# Binder variants against a universal stress protein from Dyella

Let's begin with a glutamine. It is the very last residue of our target, a universal stress protein from Dyella, and it puts a polar tip on a largely hydrophobic strand. That strand, with neighboring helices and loops, forms the site for our 92-residue minibinder.

Here is the target: MFKRILLPTDGSELSLRAVDIGIQLAKQLGAEVFAFHAMEPFETVPYFTEMMIFPEDAYEREVNERAQYYLEEIKQRADAAKVPWNGRHEYAHRPYEAIMNIAHEQKCDLIVMGSHGRKGIDKLLLGSQTNKLLLSTDIPVLVCQ

And here is the starting binder: HKIYRLKMTIVLVKEVDPNDLELTTVDVDQVVEVEDDEDPDEPKVIPVDVELEDGTTLTVFLGNNSALIIGTNPDGNPVAVIFLDFTLVDLN

A model of the two together, with the target as the first chain:
Amino acid sequence: MFKRILLPTDGSELSLRAVDIGIQLAKQLGAEVFAFHAMEPFETVPYFTEMMIFPEDAYEREVNERAQYYLEEIKQRADAAKVPWNGRHEYAHRPYEAIMNIAHEQKCDLIVMGSHGRKGIDKLLLGSQTNKLLLSTDIPVLVCQ
Amino acid sequence: HKIYRLKMTIVLVKEVDPNDLELTTVDVDQVVEVEDDEDPDEPKVIPVDVELEDGTTLTVFLGNNSALIIGTNPDGNPVAVIFLDFTLVDLN
Repeated sequence: MFKRILLPTDGSELSLRAVDIGIQLAKQLGAEVFAFHAMEPFETVPYFTEMMIFPEDAYEREVNERAQYYLEEIKQRADAAKVPWNGRHEYAHRPYEAIMNIAHEQKCDLIVMGSHGRKGIDKLLLGSQTNKLLLSTDIPVLVCQ
Repeated sequence: HKIYRLKMTIVLVKEVDPNDLELTTVDVDQVVEVEDDEDPDEPKVIPVDVELEDGTTLTVFLGNNSALIIGTNPDGNPVAVIFLDFTLVDLN
């Protein structure tokens, strides 16, 4: 049925619950998982923080450490379930586009994700990135609440 | 509102305990109502509400070539859904 499952994460509880379901599904199907985290580029930091004293290299170090932490949490869960795993983090202006590109590059045949990310709920009960992913992907998506 | 005939094949994914998922394949063939498009100049995900015979409710987010589905059991607990295929026939 499915052979390689993409697990996007933004570190939220909802994304981690989706990760847990995706790993359990992979275990039952004999599939492997590919974890992915999109980091926000420095130039997209909100304008009102322009008076911050943190330089760009401190920002990059912090977001890379956070990304590594998120991917390690998935690795530990996959290892505990004896599910083969791999993972990548990268900067992305459009997380939905990066998710789709990574899924094709890594030949994923299912995406498992939460219905919302860290930035909350819009009027459609889906995050803007999830909506845009639906419009641009031909890969089945399992959406967890 | 617009009216469509929605045919789709889905897999319900239910967590029966912390270590086990129950997968059930369901065929859906229903007439659904869809709210009018608010912005005709921009592609949009169209939400559609569907109720199964057992009382499970689905919110189906239809794109151009794919769909996402969010489900809720009759007792109000969430159910995850894998979309496999759909056909949408305009009845207006």

Every interface we discuss is a computer-generated model, and every effect on binding is predicted from those models rather than measured.

At the start, the binder's second strand lies against the target helix carrying Gln24, Leu25 and Gln28. Its fifth and sixth strands meet target Leu142, Val143 and that final glutamine, Gln145, while its loops reach the region around target Leu134. Each step makes one or two swaps in the current lead, meaning the best binder so far.

Step 1. In our computational screen, Leu21Ala is predicted to weaken binding. Leu21, on the binder's second strand, rests against target Gln24, Leu25 and Gln28 and makes a backbone hydrogen bond to Gln28. With alanine, the binder has no reliable placement, perhaps because a methyl group covers too little of that helix. We keep the starting design.

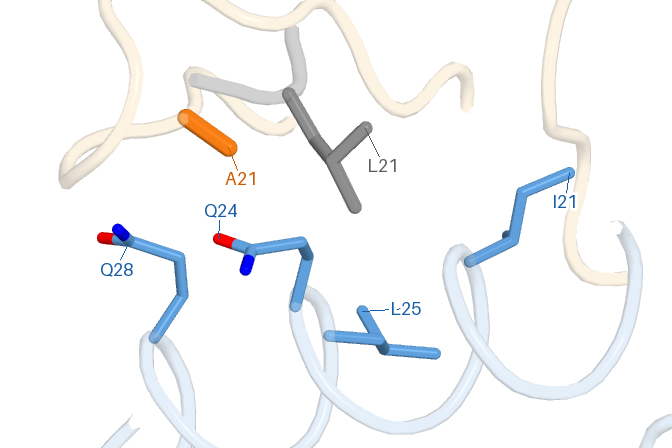
Leu21Ala, with the old side chain in gray, the new one in orange, and target Ile21, Gln24, Leu25 and Gln28 in blue. Each close-up shows one of several predicted models, with close polar atoms joined by dashes; the description keeps to bonds found in a majority of the models.

Step 2. When Asp20Leu/Leu21Thr is modeled, the complex is destabilized. Binder Asp20 only grazes target Gln24 and Gln28, so a leucine there may be poorly placed to make up for the shorter, more polar threonine next door. The variant's position is too uncertain to check this, and we keep neither swap.

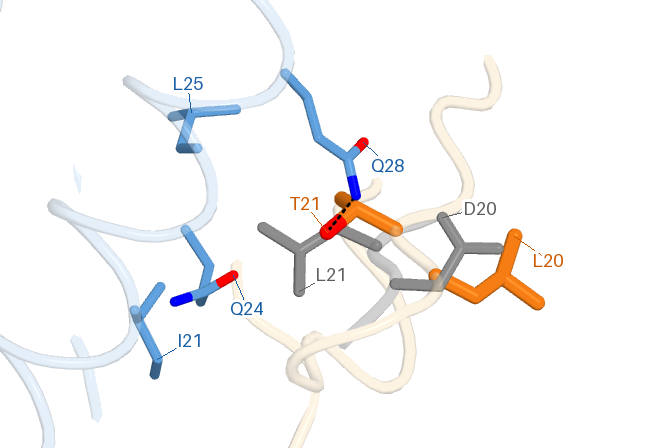
Asp20Leu/Leu21Thr beside target Gln24, Leu25 and Gln28.

Step 3. The Pro18Tyr/Leu21His variant is expected to bind the target worse. Pro18, in a binder loop, has only a glancing contact with target Gln24, and again no convincing complex forms after the swaps. All three variants so far remove binder Leu21, which suggests that its hydrophobic bulk matters. The start remains our lead.

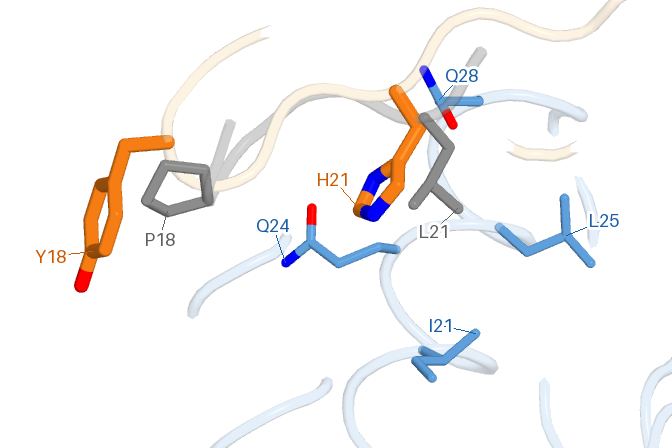
Pro18Tyr/Leu21His beside target Gln24, Leu25 and Gln28.

Step 4. With Leu68Ala/Phe83Val on the binder, predicted affinity rises sharply over the current lead. On the fifth strand, Ala68 keeps the leucine's contact with target Leu134 but gives up Val143. On the sixth, residue 83 only skims the target before and after. Nearby, binder Asn64 gains a hydrogen bond to the backbone of target Leu135, while binder Ser66 settles against target Thr137 and trades a bond to the backbone of Leu134 for one to Ile139. Smaller side chains may let this loop seat better, though we cannot credit either swap alone. Both go forward.

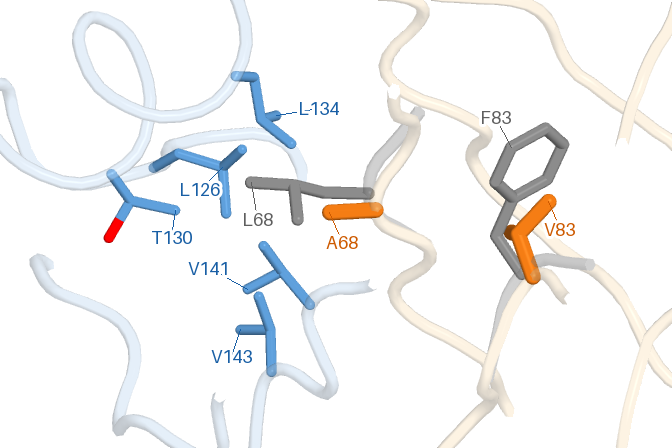
Leu68Ala/Phe83Val with target Leu126, Leu134, Val141 and Val143.

Step 5. Against the target, Val11Ser/Ala68Gly makes for a much worse predicted binder. Val11, on the binder's first strand, touches target Met1, and serine does not hold that contact. Glycine removes the methyl group resting on target Leu134. Farther off, binder Ile70 loses target Leu126, and binder Gly71 and Pro78 both let go of Gln145. Either swap could contribute, and the lead stands.

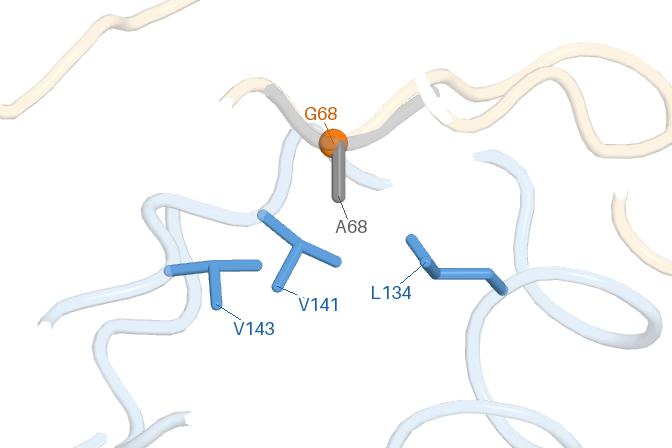
Ala68Gly with target Leu134, Val141 and Val143.

Step 6. In our screen, Asn65Arg/Ile82Ser is predicted to weaken binding greatly. Binder loop residue 65 lies against target Asp138 either way. Ile82, on the sixth strand, reaches a hydrophobic cluster of target Phe2, Leu110 and Leu142, whereas serine reaches only Leu142. Hydrogen bonds to target Gln24 and Gln145 also disappear. Uncovering the cluster is the likelier cause, and we leave both swaps behind.

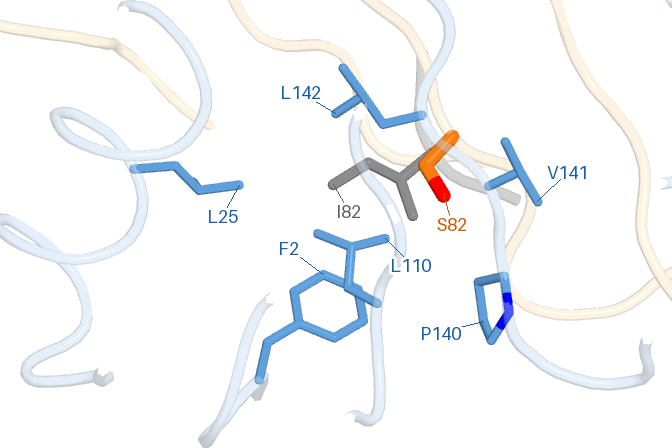
Ile82Ser with target Phe2, Leu110 and Leu142.

Step 7. When Val11Arg/Phe61Trp is modeled, the complex is strongly destabilized. Arginine loses the valine's contact with target Met1. On the binder's fourth strand, tryptophan meets target Leu126 as phenylalanine does, but binder Ile70 shifts from Leu126 to Val143. The larger ring may crowd this corner, although we cannot separate the two swaps. Neither is kept.

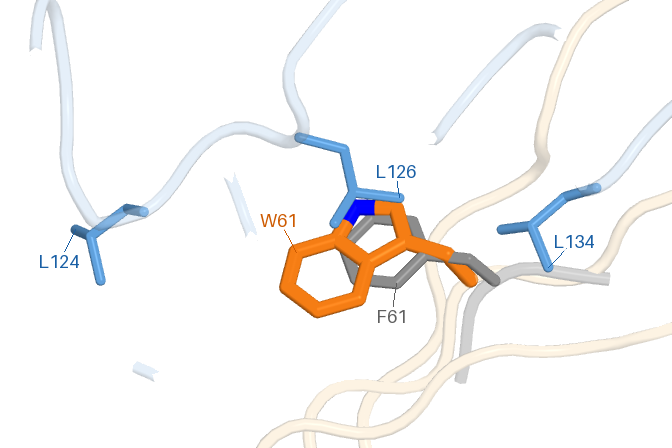
Phe61Trp with target Leu124, Leu126 and Leu134.

Step 8. The Val11Ser variant is predicted to bind worse, so the lead holds. Alone, this swap again loses target Met1, whose greasy side chain probably prefers valine to a small polar partner. The penalty is smaller than in step 5, suggesting that Ala68Gly carries a cost of its own there.

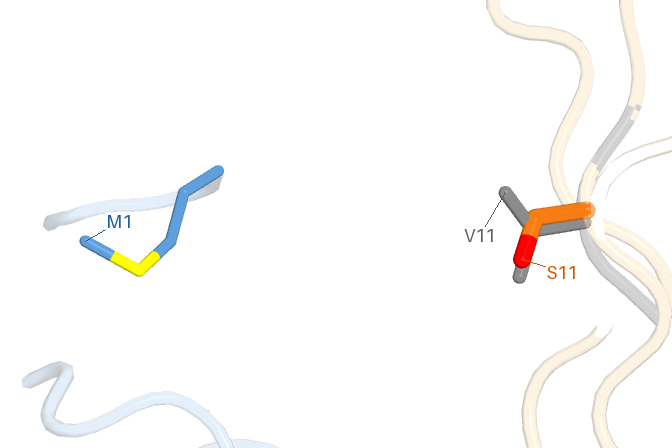
Val11Ser beside target Met1.

Step 9. With Ala67Leu/Val81Met, computed affinity falls far below the current lead. These residues, on the binder's fifth and sixth strands, only brush the target, Ala67 at Leu134 and Val141, and Val81 at Val141 and Leu142. There may be no room for larger side chains, but we have no trustworthy arrangement of the variant to inspect. Both are dropped.

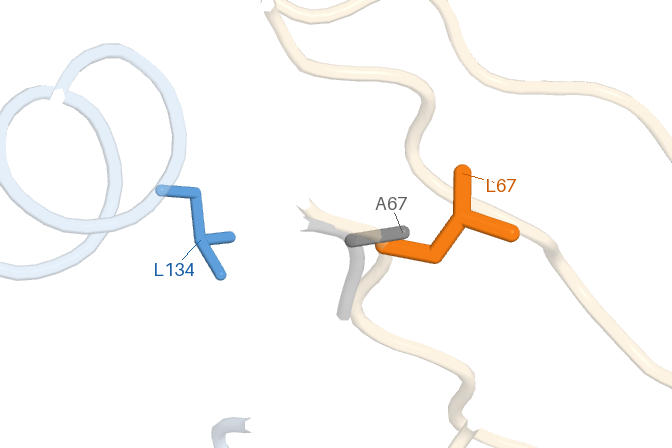
Ala67Leu beside target Leu134.

Step 10. Pro43Met/Gly71Tyr makes for a much worse binder in the prediction. Binder loop residue 43 hardly reaches target Leu135 in either form. Gly71, on the fifth strand, hydrogen-bonds through its backbone to target Gln145, while tyrosine makes no lasting contact. Binder Pro78 also loses Gln145, and bonds to target Gln24 and Leu135 go, despite some new contacts elsewhere. A bulky ring plausibly blocks close approach to the target's tip. The lead is unchanged.

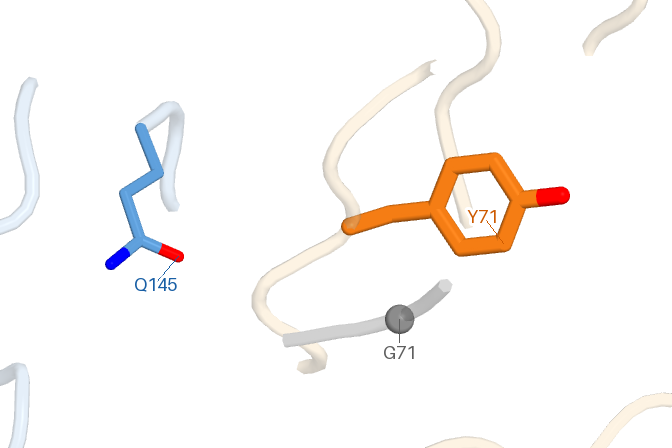
Gly71Tyr beside target Gln145.

Step 11. In our screen, Gly63Ser/Ser66Asp is predicted to weaken binding severely. In this binder loop, Gly63 grazes target Leu134 and Leu135, while Ser66 nestles against target Thr137 and Asp138 and bonds to the backbone of Ile139. Aspartate lacks serine's hydrogen-bond donor and could be repelled by Asp138, and position 63 may need glycine's flexibility. These remain guesses, since the variant cannot be placed with confidence. We keep neither.

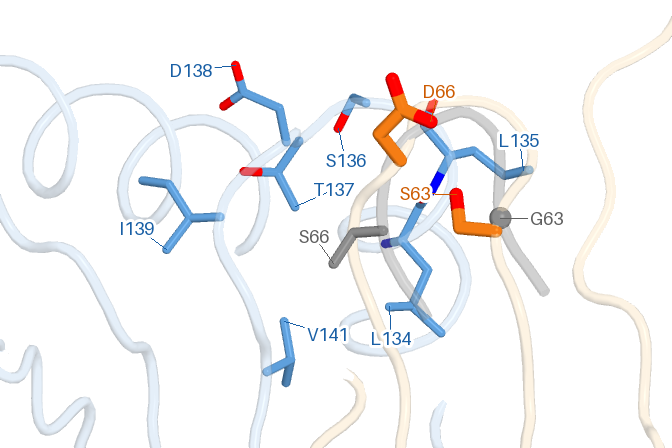
Gly63Ser/Ser66Asp laid onto the earlier design's pose, with target Leu134, Leu135, Thr137, Asp138 and Ile139.

Step 12. When Glu51Val/Asn73Asp is modeled, the complex is stabilized. Neither position, on the binder's third and fifth strands, makes a lasting contact with the target before or after, so the contacts do not explain the gain. Valine suits strands and might steady the binder's fold, but neither swap is tested alone. Both join the lead.

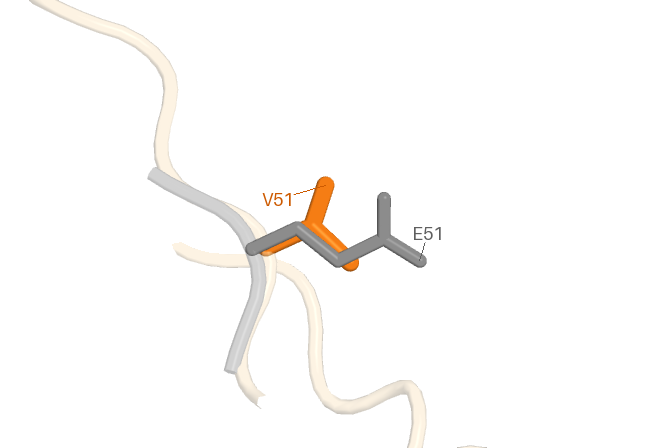
Glu51Val, with no target residue close enough to draw.

Step 13. The Asp20Glu variant is expected to bind about as well as the current lead. The second-strand side chain grows by one carbon and keeps its charge, yet still only skims target Gln24 and Gln28. Aspartate stays.

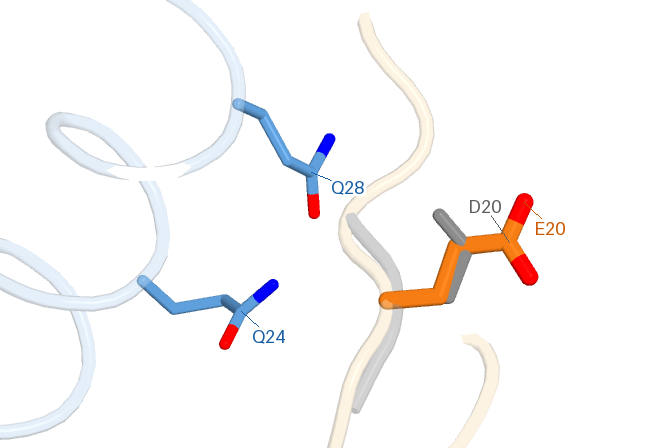
Asp20Glu beside target Gln24 and Gln28.

Step 14. With Glu38Asp, predicted affinity matches the current lead. This binder loop position has no stable contact with the target with either acid, so shortening it presumably changes little. The swap is not carried forward.

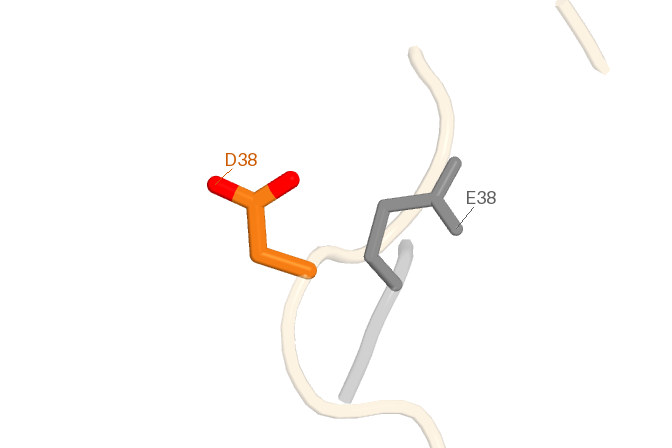
Glu38Asp, with no target residue near enough to show.

Step 15. Against the target, Asn65Arg/Ile70Gln makes for a worse predicted binder. Ile70, on the fifth strand, spans target Leu126 and Gln145. Glutamine keeps only Gln145, plausibly because its amide is a poor partner for leucine. Binder Asn64 also loses its bond to target Leu135. Arginine again lies against target Asp138, but any charge attraction fails to rescue the pair, and its own effect remains unknown. The lead stands.

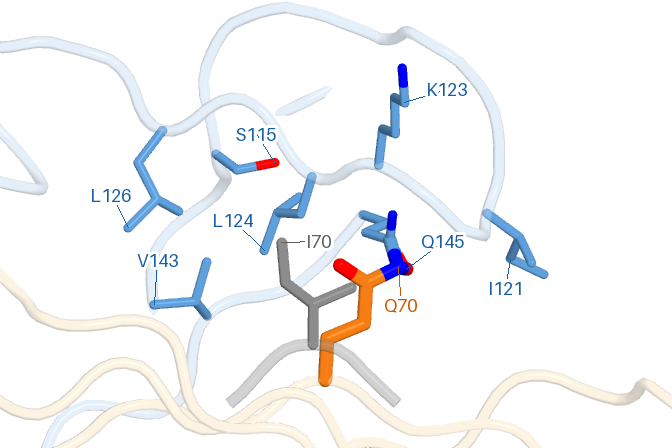
Ile70Gln with target Leu124, Leu126, Val143 and Gln145.

Step 16. In our screen, Asn64Gly is predicted to leave binding about unchanged. Glycine gives up this loop residue's packing and hydrogen bond with target Leu135 but retains the backbone-to-backbone bond with Leu134, while binder Ile70 picks up target Val143. So the asparagine side chain appears dispensable, busy as it looks. Without a gain, Asn64 stays.

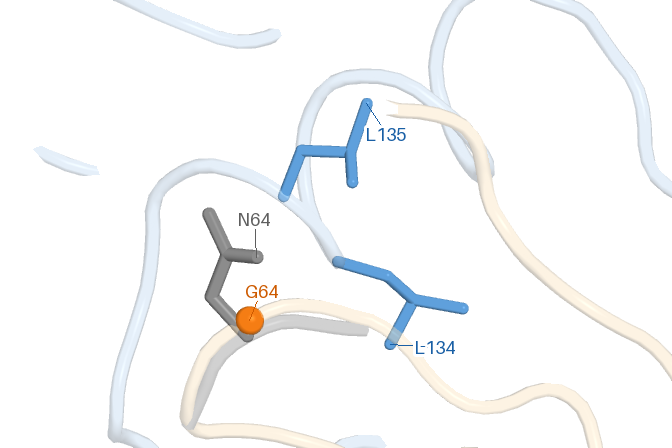
Asn64Gly beside target Leu134 and Leu135.

Step 17. When Asp20Thr is modeled, the complex is essentially unaffected. Threonine, like aspartate, sits at the fringe of target Gln24 and Gln28, so the negative charge seems to matter little here. We keep the current lead.

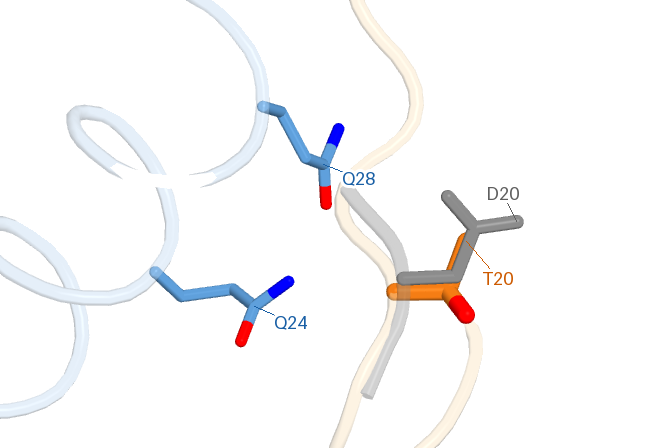
Asp20Thr beside target Gln24 and Gln28.

Step 18. The Ile69Gly variant is predicted to bind better, and it becomes the lead. This fifth-strand position scarcely meets target Val143 before or after, but its neighbor Ile70 moves from target Leu126 to Val143. Glycine may let the strand adjust. However, the same shift accompanies a loss in step 7, so the contacts alone do not explain the gain.

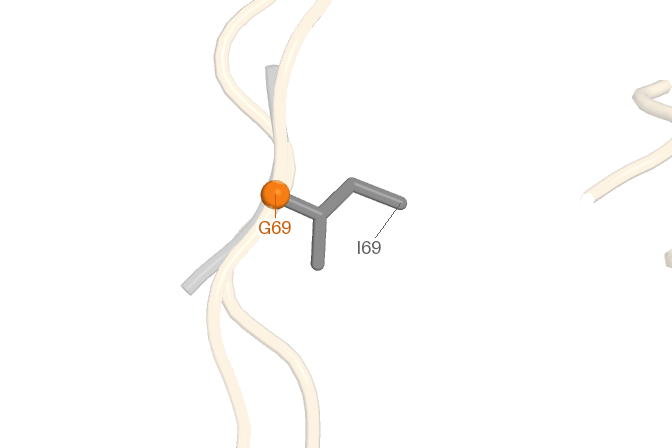
Ile69Gly, with no target residue close enough to draw.

Step 19. With Leu21Asp/Phe61Leu, computed affinity decreases relative to the current lead. Aspartate loses the leucine's hold on target Gln24, Leu25 and Gln28, although binder Asp20 takes up a backbone bond to Gln28. Binder Phe61 covers target Leu124 and Leu126, whereas leucine reaches only Leu126. Both swaps shed nonpolar contact, so either could be responsible, and neither is kept.

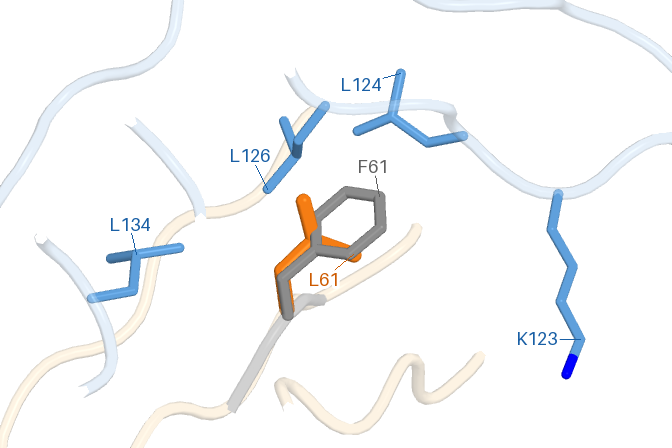
Phe61Leu with target Lys123, Leu124, Leu126 and Leu134.

The best design overall is the one from step 18, carrying Glu51Val/Leu68Ala/Ile69Gly/Asn73Asp/Phe83Val. It is predicted to bind far better than the start, and its interface is modeled with confidence.

Here is its sequence: HKIYRLKMTIVLVKEVDPNDLELTTVDVDQVVEVEDDEDPDEPKVIPVDVVLEDGTTLTVFLGNNSAAGIGTDPDGNPVAVIVLDFTLVDLN

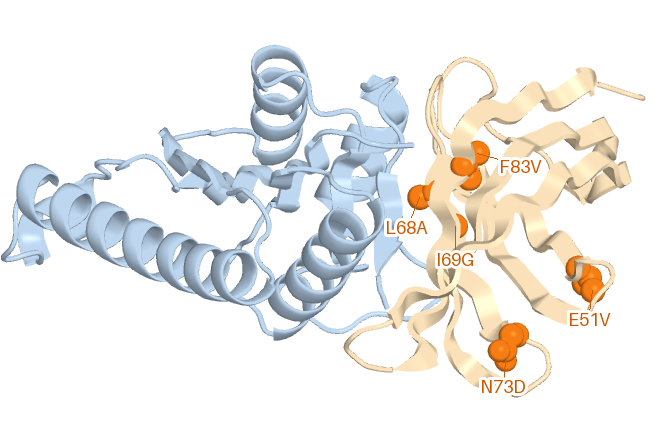
The final complex, with the target in pale blue, the binder in pale orange, and side chains that differ from the start as orange spheres.

So what does this target want? The predictions favor hydrophobic side chains on its hydrophobic patches. Single swaps support binder Leu21 against the helix around target Leu25, and binder Val11 near target Met1. Paired swaps point, less firmly, to binder Ile82 on target Phe2, Leu110 and Leu142, binder Phe61 on target Leu124 and Leu126, and binder Ile70 on target Val143 and Gln145.

Between those anchors, the predictions favor small binder residues: glycine at 63, 69 and 71, alanine at 67 and 68, and serine at 66, where it can bond to the target's backbone. Of these, only Gly69 is tested alone. Binder Val83, Val51 and Asp73 arrive in favorable pairs, while positions 20, 38 and 64 tolerate the swaps tried.

The models argue against shrinking the anchors or making them polar. With the caution due to paired swaps, they also discourage tryptophan at binder position 61, bulk at 67 and 81, glycine at 68, an acid beside target Asp138, and a large ring at 71, where the binder's backbone meets the glutamine we began with.